# Designing a minibinder for MraZ

The target is the transcriptional regulator MraZ from Mycoplasma.

Target sequence: MLLKKEDKAVPTKGNPIYRYFFSGTFVERIDDKNRVTIPLAWRHLLGDRVIITKNEVGCLVMWTPGFFQWFSSNRVENCATEKERQIVKRLFIGAARTFEIDPKSRITISEDLLSMLALKDQFLYLVGTGDYIEIWSKRLFESWKAKQMPKDTKPEEL

Starting binder: MKKIMSLDEILEEMEKLFKKLKGKKDKMDLKEKFHKKFSKKVSPSKKSLLSILIIYVFSSYANQ

Co-folded model of the target and the binder:
């Protein structure tokens, strides 16, 4: 697993596809007011707000507003039927949530989004994947990693 | 071997199955079963839409 907490991605000028590059994996604690701190390495890449969406595999996805607008518009344009466009517009774009980044570089994640992570502790894995950030519970991320390791099959019920 | 379903048919089947099974199984296990069951029933070009439908059903019926 590459775990380089390396430098901020440099956006490519004139091409919105390559505006941002998020890399590295960071473990952050969520506090008793549901706030999580943005890793220092990413603070200059994020403005004053982020978009958060759900992913069916159990993580949340955190986007810059500009990339989310580009990504979602492209997804709408690639639909073949009006019904498919309405699914993307209403059920993906319409379900996206906007959160402000406070002066201490924290975001307050709503309880309904946190409940999707099935947290068993107060640790979040923030994973830079290039164009966006994934937010995982520690348990779900470690479970996903273990499934990529074919030899290690002495399962513990969690 | 498997029948390809329209997205409308998939959504209706997901909603029926979720109502039948909610409260009986762990949500994470249920999401995994939905993904496995329905991924065989969509064309490859529509798999990203399947993800949206699964999230929608679980958000609409699993919490407030």
């Amino acid at each position: 697993m590459l775990l380089k907490k390396e430098d901020k991605a440099v956006p490519t000028k004139g091409n919105p596809i390559y505006r941002y590059f998020f890399s590295g994996t960071f473990v952050e604690r969520i506090d008793d007011k549901n706030r999580v701190t943005i890793p220092l390495a990413w603070r200059h890449l994020l403005g004053d707000r982020v978009i958060i969406t759900k992913n069916e595999v159990g993580c949340l996805v955190m986007w810059t507003p500009g990339f989310f607008q580009w990504f979602s518009s492209n997804r709408v344009e690639n639909c073949a039927t009006e019904k498919e466009r309405q699914i993307v517009k209403r059920l993906f774009i319409g379900a996206a949530r906007t959160f402000e980044i406070d002066p201490k570089s924290r975001i307050t994640i709503s309880e309904d989004l946190l409940s999707m992570l099935a947290l068993k502790d107060q640790f979040l894995y923030l994973v830079g994947t290039g164009d966006y950030i994934e937010i995982w519970s520690k348990r779900l991320f470690e479970s996903w990693k273990a499934k990529q390791m074919p030899k290690d099959t002495k399962p513990e019920e969690l | 071997m498997k029948k390809i379903m329209s997205l409308d048919e998939i959504l209706e089947e997901m909603e029926k199955l979720f109502k039948k099974l909610k409260g009986k199984k762990d949500k994470m296990d249920l999401k995994e079963k939905f993904h496995k069951k329905f991924s065989k029933k969509v064309s490859p070009s529509k798999k990203s839409l399947l993800s949206i439908l699964i999230i929608y059903v679980f958000s609409s019926y699993a919490n407030q």

All structures and binding effects here are computed estimates that would need confirming in the lab.

## Helix 3 and its nonpolar neighbors

What do Leu49→Ala and Leu53→Glu do to the binder's third helix? Predicted affinity falls far below that of the reference, the best design so far. The leucines rested against the target's Glu84 and Ile87, respectively, and the mutant cannot be placed reliably. Shrinking one and charging the other probably spoils a greasy contact surface.

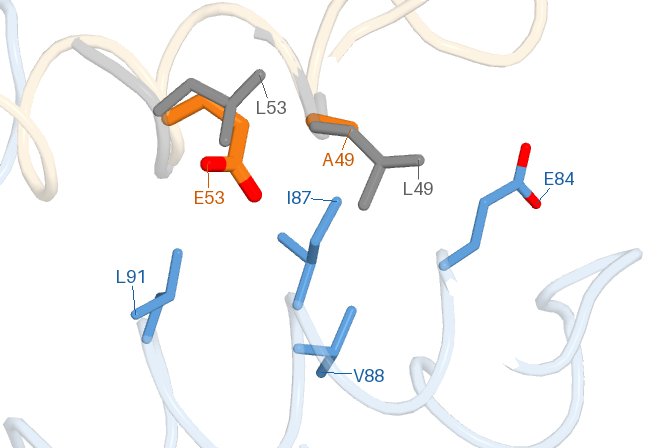
Leu49→Ala and Leu53→Glu overlaid on the reference pose near target Glu84 and Ile87, with old side chains gray, new ones orange and target residues blue. Throughout, dashed lines are the polar contacts of just the one model drawn; the text counts only contacts that most of the models share.

How about His35→Tyr in helix 2 with Ile52→Glu in helix 3? This design is less likely to bind, by the model, and its position is uncertain. His35 touched the target's Glu56, while Ile52 nestled among Arg75, Ile87, Val88, Leu91 and Phe92. Burying a charge there is the likelier problem, though neither mutation is tested alone.

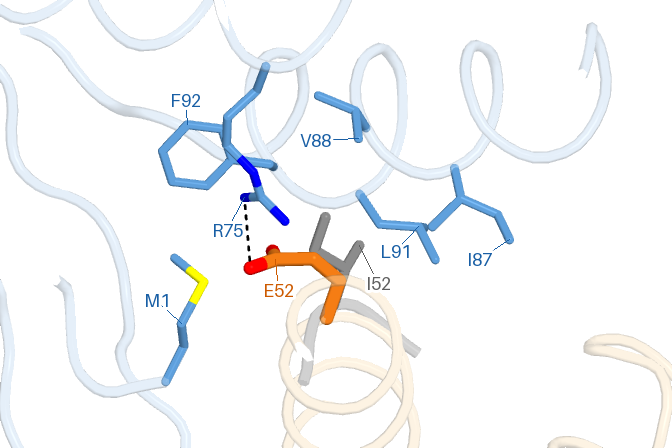
Ile52→Glu among target Arg75, Ile87, Val88, Leu91 and Phe92.

## The loops and helices 1 and 2

What follows from Lys46→Asn, in the loop before helix 3, plus Ser48→Gln just inside that helix? A weaker binder is expected, with no dependable placement. Lys46 formed a salt bridge with the target's Glu84, which neutral asparagine cannot do, and Ser48 only grazed Arg75. Either change could be responsible.

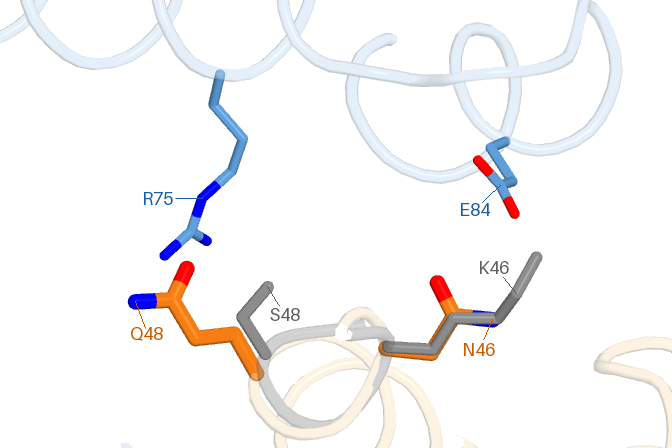
Lys46→Asn and Ser48→Gln overlaid on the reference pose near target Arg75 and Glu84.

What does Asp8→Tyr do in helix 1? It lowers predicted affinity. Aspartate lay against the target's Lys83 and paired with its positive charge. Swapping that acid for a bulky, neutral ring may explain why the model no longer settles on a binding position.

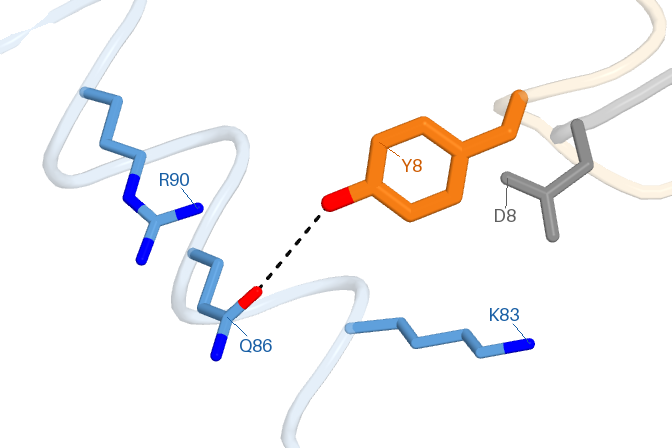
Asp8→Tyr near target Lys83, Gln86 and Arg90.

Does Ile4→Pro, in the loop before helix 1, matter? Predicted affinity stays about level, and the reference stands. Neither residue makes lasting contact with MraZ, and a loop generally accommodates proline more easily than the middle of a helix does.

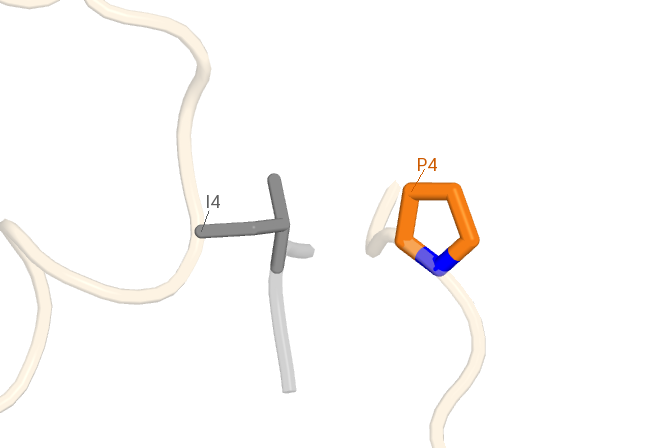
Ile4→Pro, with no target residue close enough to draw.

What if Glu32→Asp in helix 2 accompanies Lys46→Asn? The design is less likely to bind, by the model, which cannot position it with confidence. The original residues bridged to the target's Lys147 and Glu84, respectively. Aspartate keeps its charge but has less reach, and asparagine has no charge, so both links may suffer.

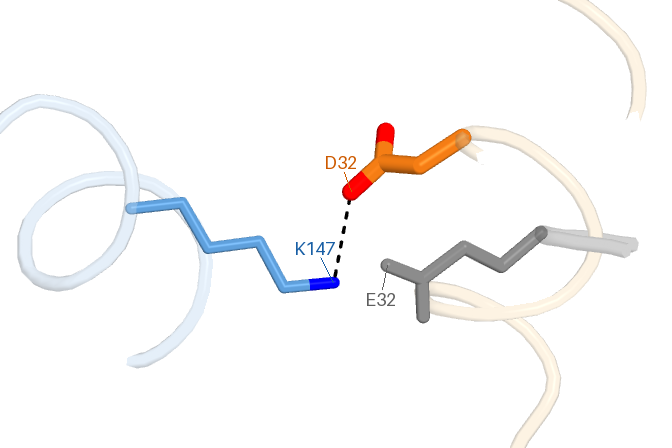
Glu32→Asp near target Lys147.

How does Met28→Gln in helix 2 fare alongside Tyr56→His in helix 3? Predicted affinity is higher, and this becomes the reference. Gln28 retains methionine's contact with the target's Leu140 and adds hydrogen bonds to the backbone of Glu56 and Val57. The binder's His56 meets Leu91 as tyrosine did, and its Asp29 gains a salt bridge to Lys147. Glutamine's amide offers a plausible explanation, but histidine may contribute too.

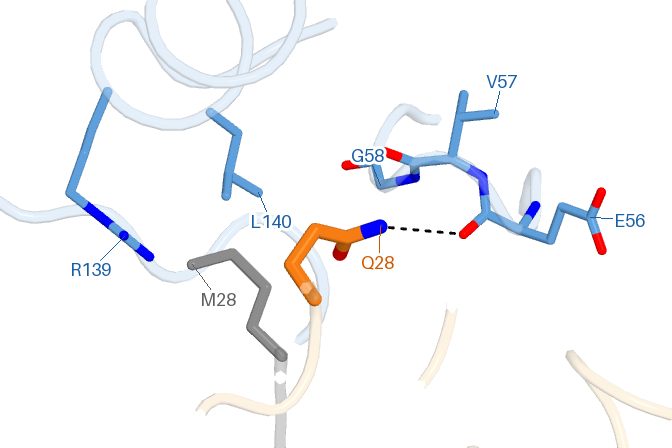
Met28→Gln near target Glu56, Val57 and Leu140.

What happens with Gln28→Arg and, in helix 3, Ile54→Phe? The result is expected to be a weaker binder. Arg28 finds no steady partner, giving up glutamine's backbone bonds, and the binder's Asp29 and Ser48 lose their links to Lys147 and Arg75. Phe54 presses closer to the target's Glu56 than isoleucine did, apparently without making up the difference.

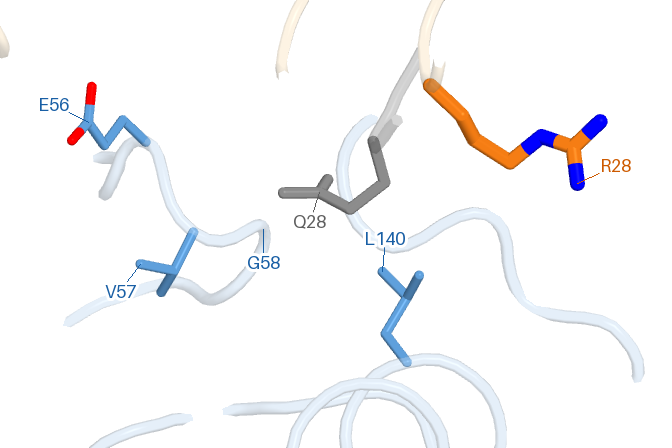
Gln28→Arg near target Glu56, Val57 and Leu140.

## Along helix 3

Does trimming one carbon, with Ile52→Val, make a difference? Predicted affinity drops. Valine still reaches the target's Leu91 and Phe92 but loses Arg75, Ile87 and Val88. Since both side chains are nonpolar, this suggests that filling the space matters as well as matching its chemistry.

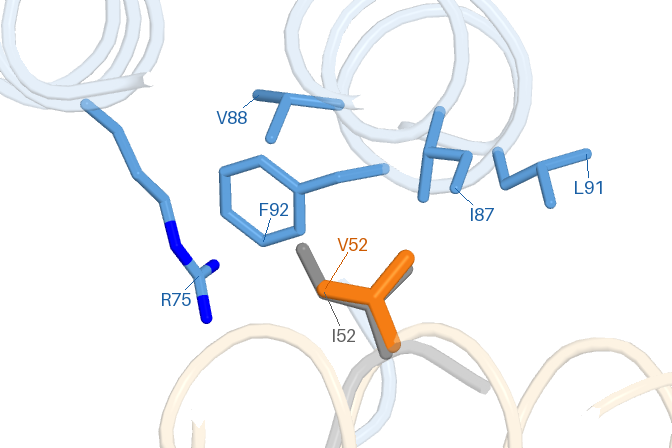
Ile52→Val among target Arg75, Ile87, Val88, Leu91 and Phe92.

What about Ser59→Trp, farther along the helix? The model makes this design less likely to bind. Tryptophan touches the target's Lys54, Asp112 and Met116 but gives up serine's hydrogen bond to Lys54. The binder also loses its Leu7 contact with Ile87 and its Gln28 bond to Glu56, hinting that the large ring shifts the fit.

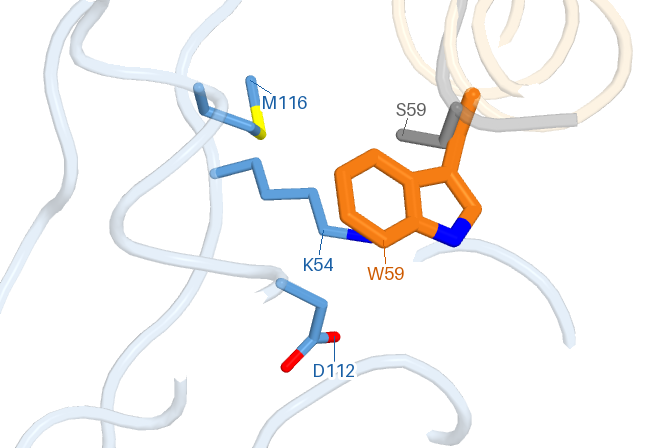
Ser59→Trp near target Lys54, Asp112 and Met116.

And Asp8→Gln together with Leu53→Lys? A much weaker binder is expected, and no reliable arrangement emerges. Glutamine cannot keep the salt bridge to the target's Lys83, while lysine brings a charge to where leucine met Ile87. Both designs that charge position 53 have much lower predicted affinity, although each carries another mutation.

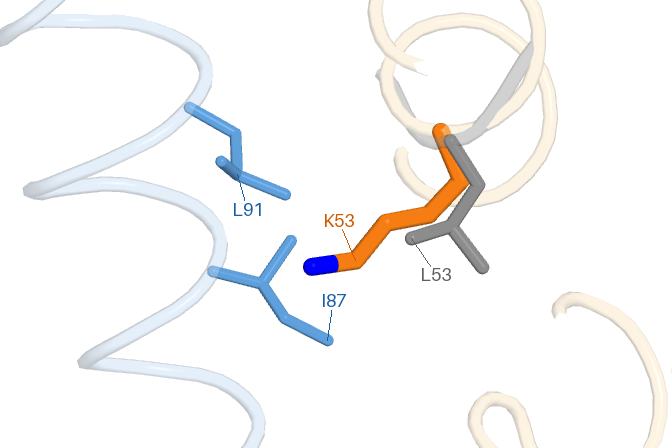
Leu53→Lys overlaid on the reference pose near target Ile87 and Leu91.

What does His56→Glu do to the binder? Predicted affinity goes down. Glutamate still touches the target's Leu91, but the binder's Leu7 parts from Ile87 and its Gln28 bond to the target's Glu56 disappears. A carboxylate is probably a poorer neighbor for leucine than a histidine or tyrosine ring.

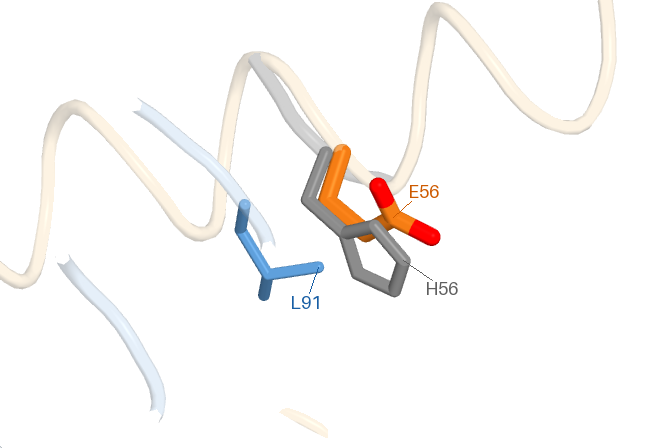
His56→Glu beside target Leu91.

## Where the loop enters helix 3

What comes of Lys46→Val on its own? The design is about as likely to bind, by the model, and is not carried forward. Valine touches the target's Glu84 without a salt bridge. Among other shifts, the binder's Lys31 gains a backbone bond to Glu56, while Glu32 loses its bridge to Lys147. Charge at position 46 thus seems dispensable, so its loss alone may not explain the asparagine designs.

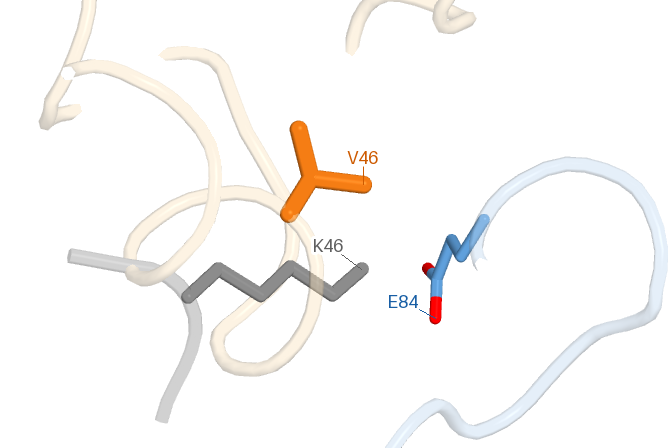
Lys46→Val beside target Glu84.

How does Ser48→Phe compare? It is expected to be a stronger binder and becomes the reference. Serine offered a backbone hydrogen bond to the target's Arg75, whereas phenylalanine lies against Phe71, Arg75, Val88 and Phe92. The ring appears to fill a largely nonpolar space, outweighing a few contacts lost elsewhere.

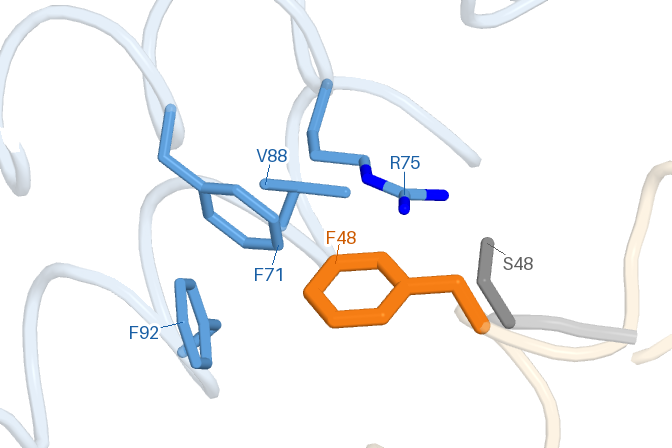
Ser48→Phe among target Phe71, Arg75, Val88 and Phe92.

## Helices 1 and 2 and the charged residues opposite

What is the effect of Lys31→Gly with Glu32→Ala in helix 2? Predicted affinity is essentially unchanged, so the reference stays. Lys31 only brushed the target's Glu56 and Met116, and both replacements just skim Glu56. The Glu32 bridge to Lys147 goes, as do Gln28's bonds to Glu56 and Val57. The contacts do not explain why these losses cost so little.

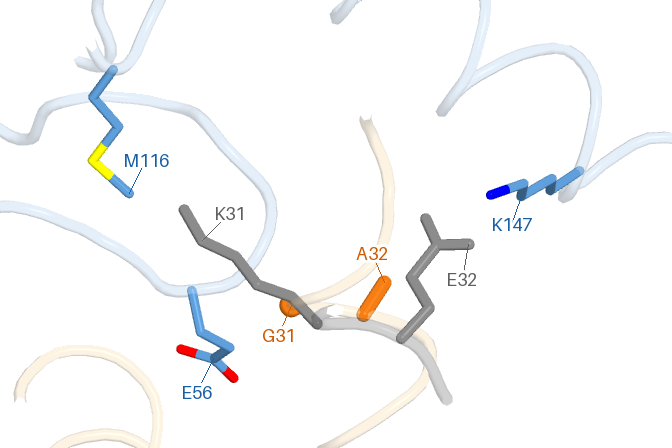
Lys31→Gly and Glu32→Ala near target Glu56, Met116 and Lys147.

What about Leu7→His in helix 1 with Glu32→Val? This design is far less likely to bind, by the model. Histidine keeps leucine's contact with the target's Glu84 and adds Ile87, while valine hardly reaches Lys147. Losing that salt bridge was tolerated with alanine, so a polar ring beside Ile87, or valine's poor fit in helices, may matter more.

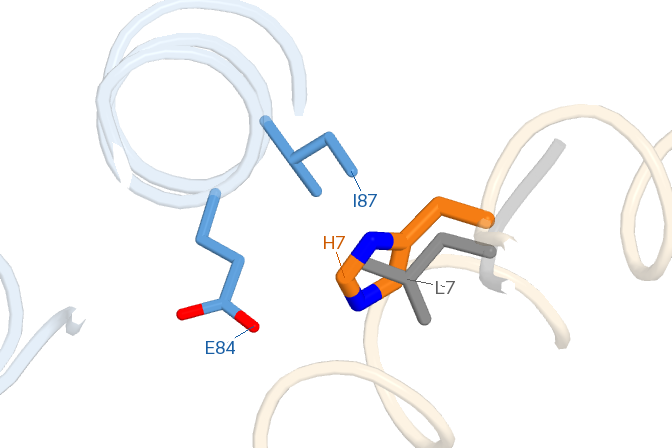
Leu7→His near target Glu84 and Ile87.

How do Asp8→Lys and, in helix 3, Ile55→Phe fare? Predicted affinity is much lower. Lys8 loses touch with the target's Lys83, as like charges would suggest. Phe55 keeps Lys54 and Glu56 but trades Asn55 for Met116, and the binder's Ser59 and Asp29 lose their bonds to Lys54 and Lys147. Repulsion and crowding could both contribute.

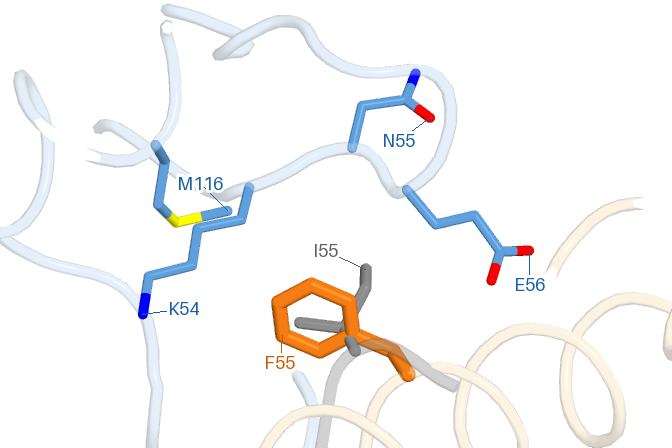
Ile55→Phe near target Lys54, Asn55, Glu56 and Met116.

What do Asp8→Glu and Lys31→Ala bring? The design is expected to bind more strongly and becomes the reference. Glu8 preserves the salt bridge to the target's Lys83, and Ala31 sits snugly against Glu56, which lysine only grazed. The binder's Leu7 regains Ile87, Asp26 bridges to Lys147, and Gln28 exchanges its backbone bond to Glu56 for one to Leu140. Both new residues favor helices, which may help, but their effects cannot be separated.

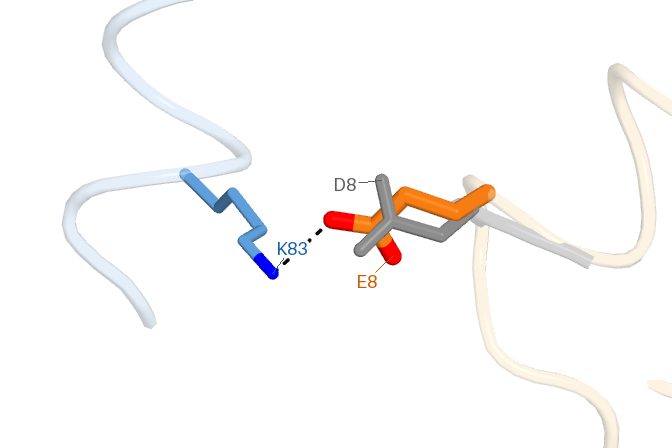
Asp8→Glu beside target Lys83.

## What MraZ wants from a binder

That last reference is the best design overall, with a confidently modelled interface and far higher predicted affinity than the start. It carries Asp8→Glu, Met28→Gln, Lys31→Ala, Ser48→Phe and Tyr56→His.

Final binder: MKKIMSLEEILEEMEKLFKKLKGKKDKQDLAEKFHKKFSKKVSPSKKFLLSILIIHVFSSYANQ

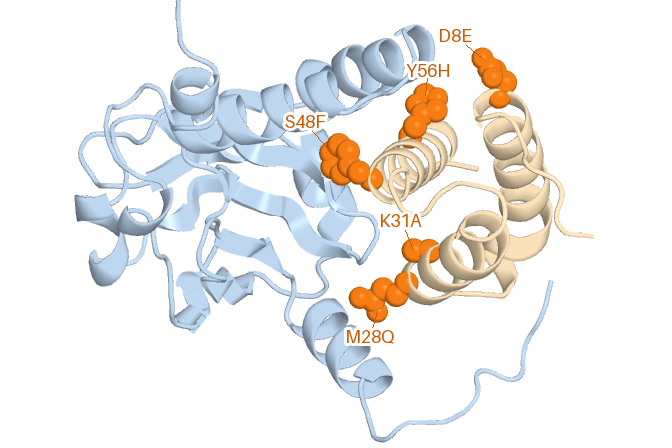
The final complex, with the target pale blue, the binder pale orange and side chains that differ from the start as orange spheres.

The predictions favor a well-filled nonpolar face on helix 3. The binder's Phe48 and Ile52 cover the target's Phe71, Ile87, Val88, Leu91 and Phe92, supported by leucines at 7, 49 and 53 and a ring at 56.

Around that core, they favor an acid at binder position 8 facing Lys83, acids at 26 and 29 near Lys147, and a small hydrogen-bonding residue at 59 for Lys54. Gln28, which reaches the target's backbone, and Ala31 also appear suitable, though each arrived with another mutation. Positions 4 and 46 tolerate some change.

The predictions argue against shrinking position 52, removing the acid at 8, and putting glutamate at 56 or tryptophan at 59. On the less certain evidence of paired mutations, they also disfavor charges at 52 or 53, arginine at 28 and phenylalanine at 55.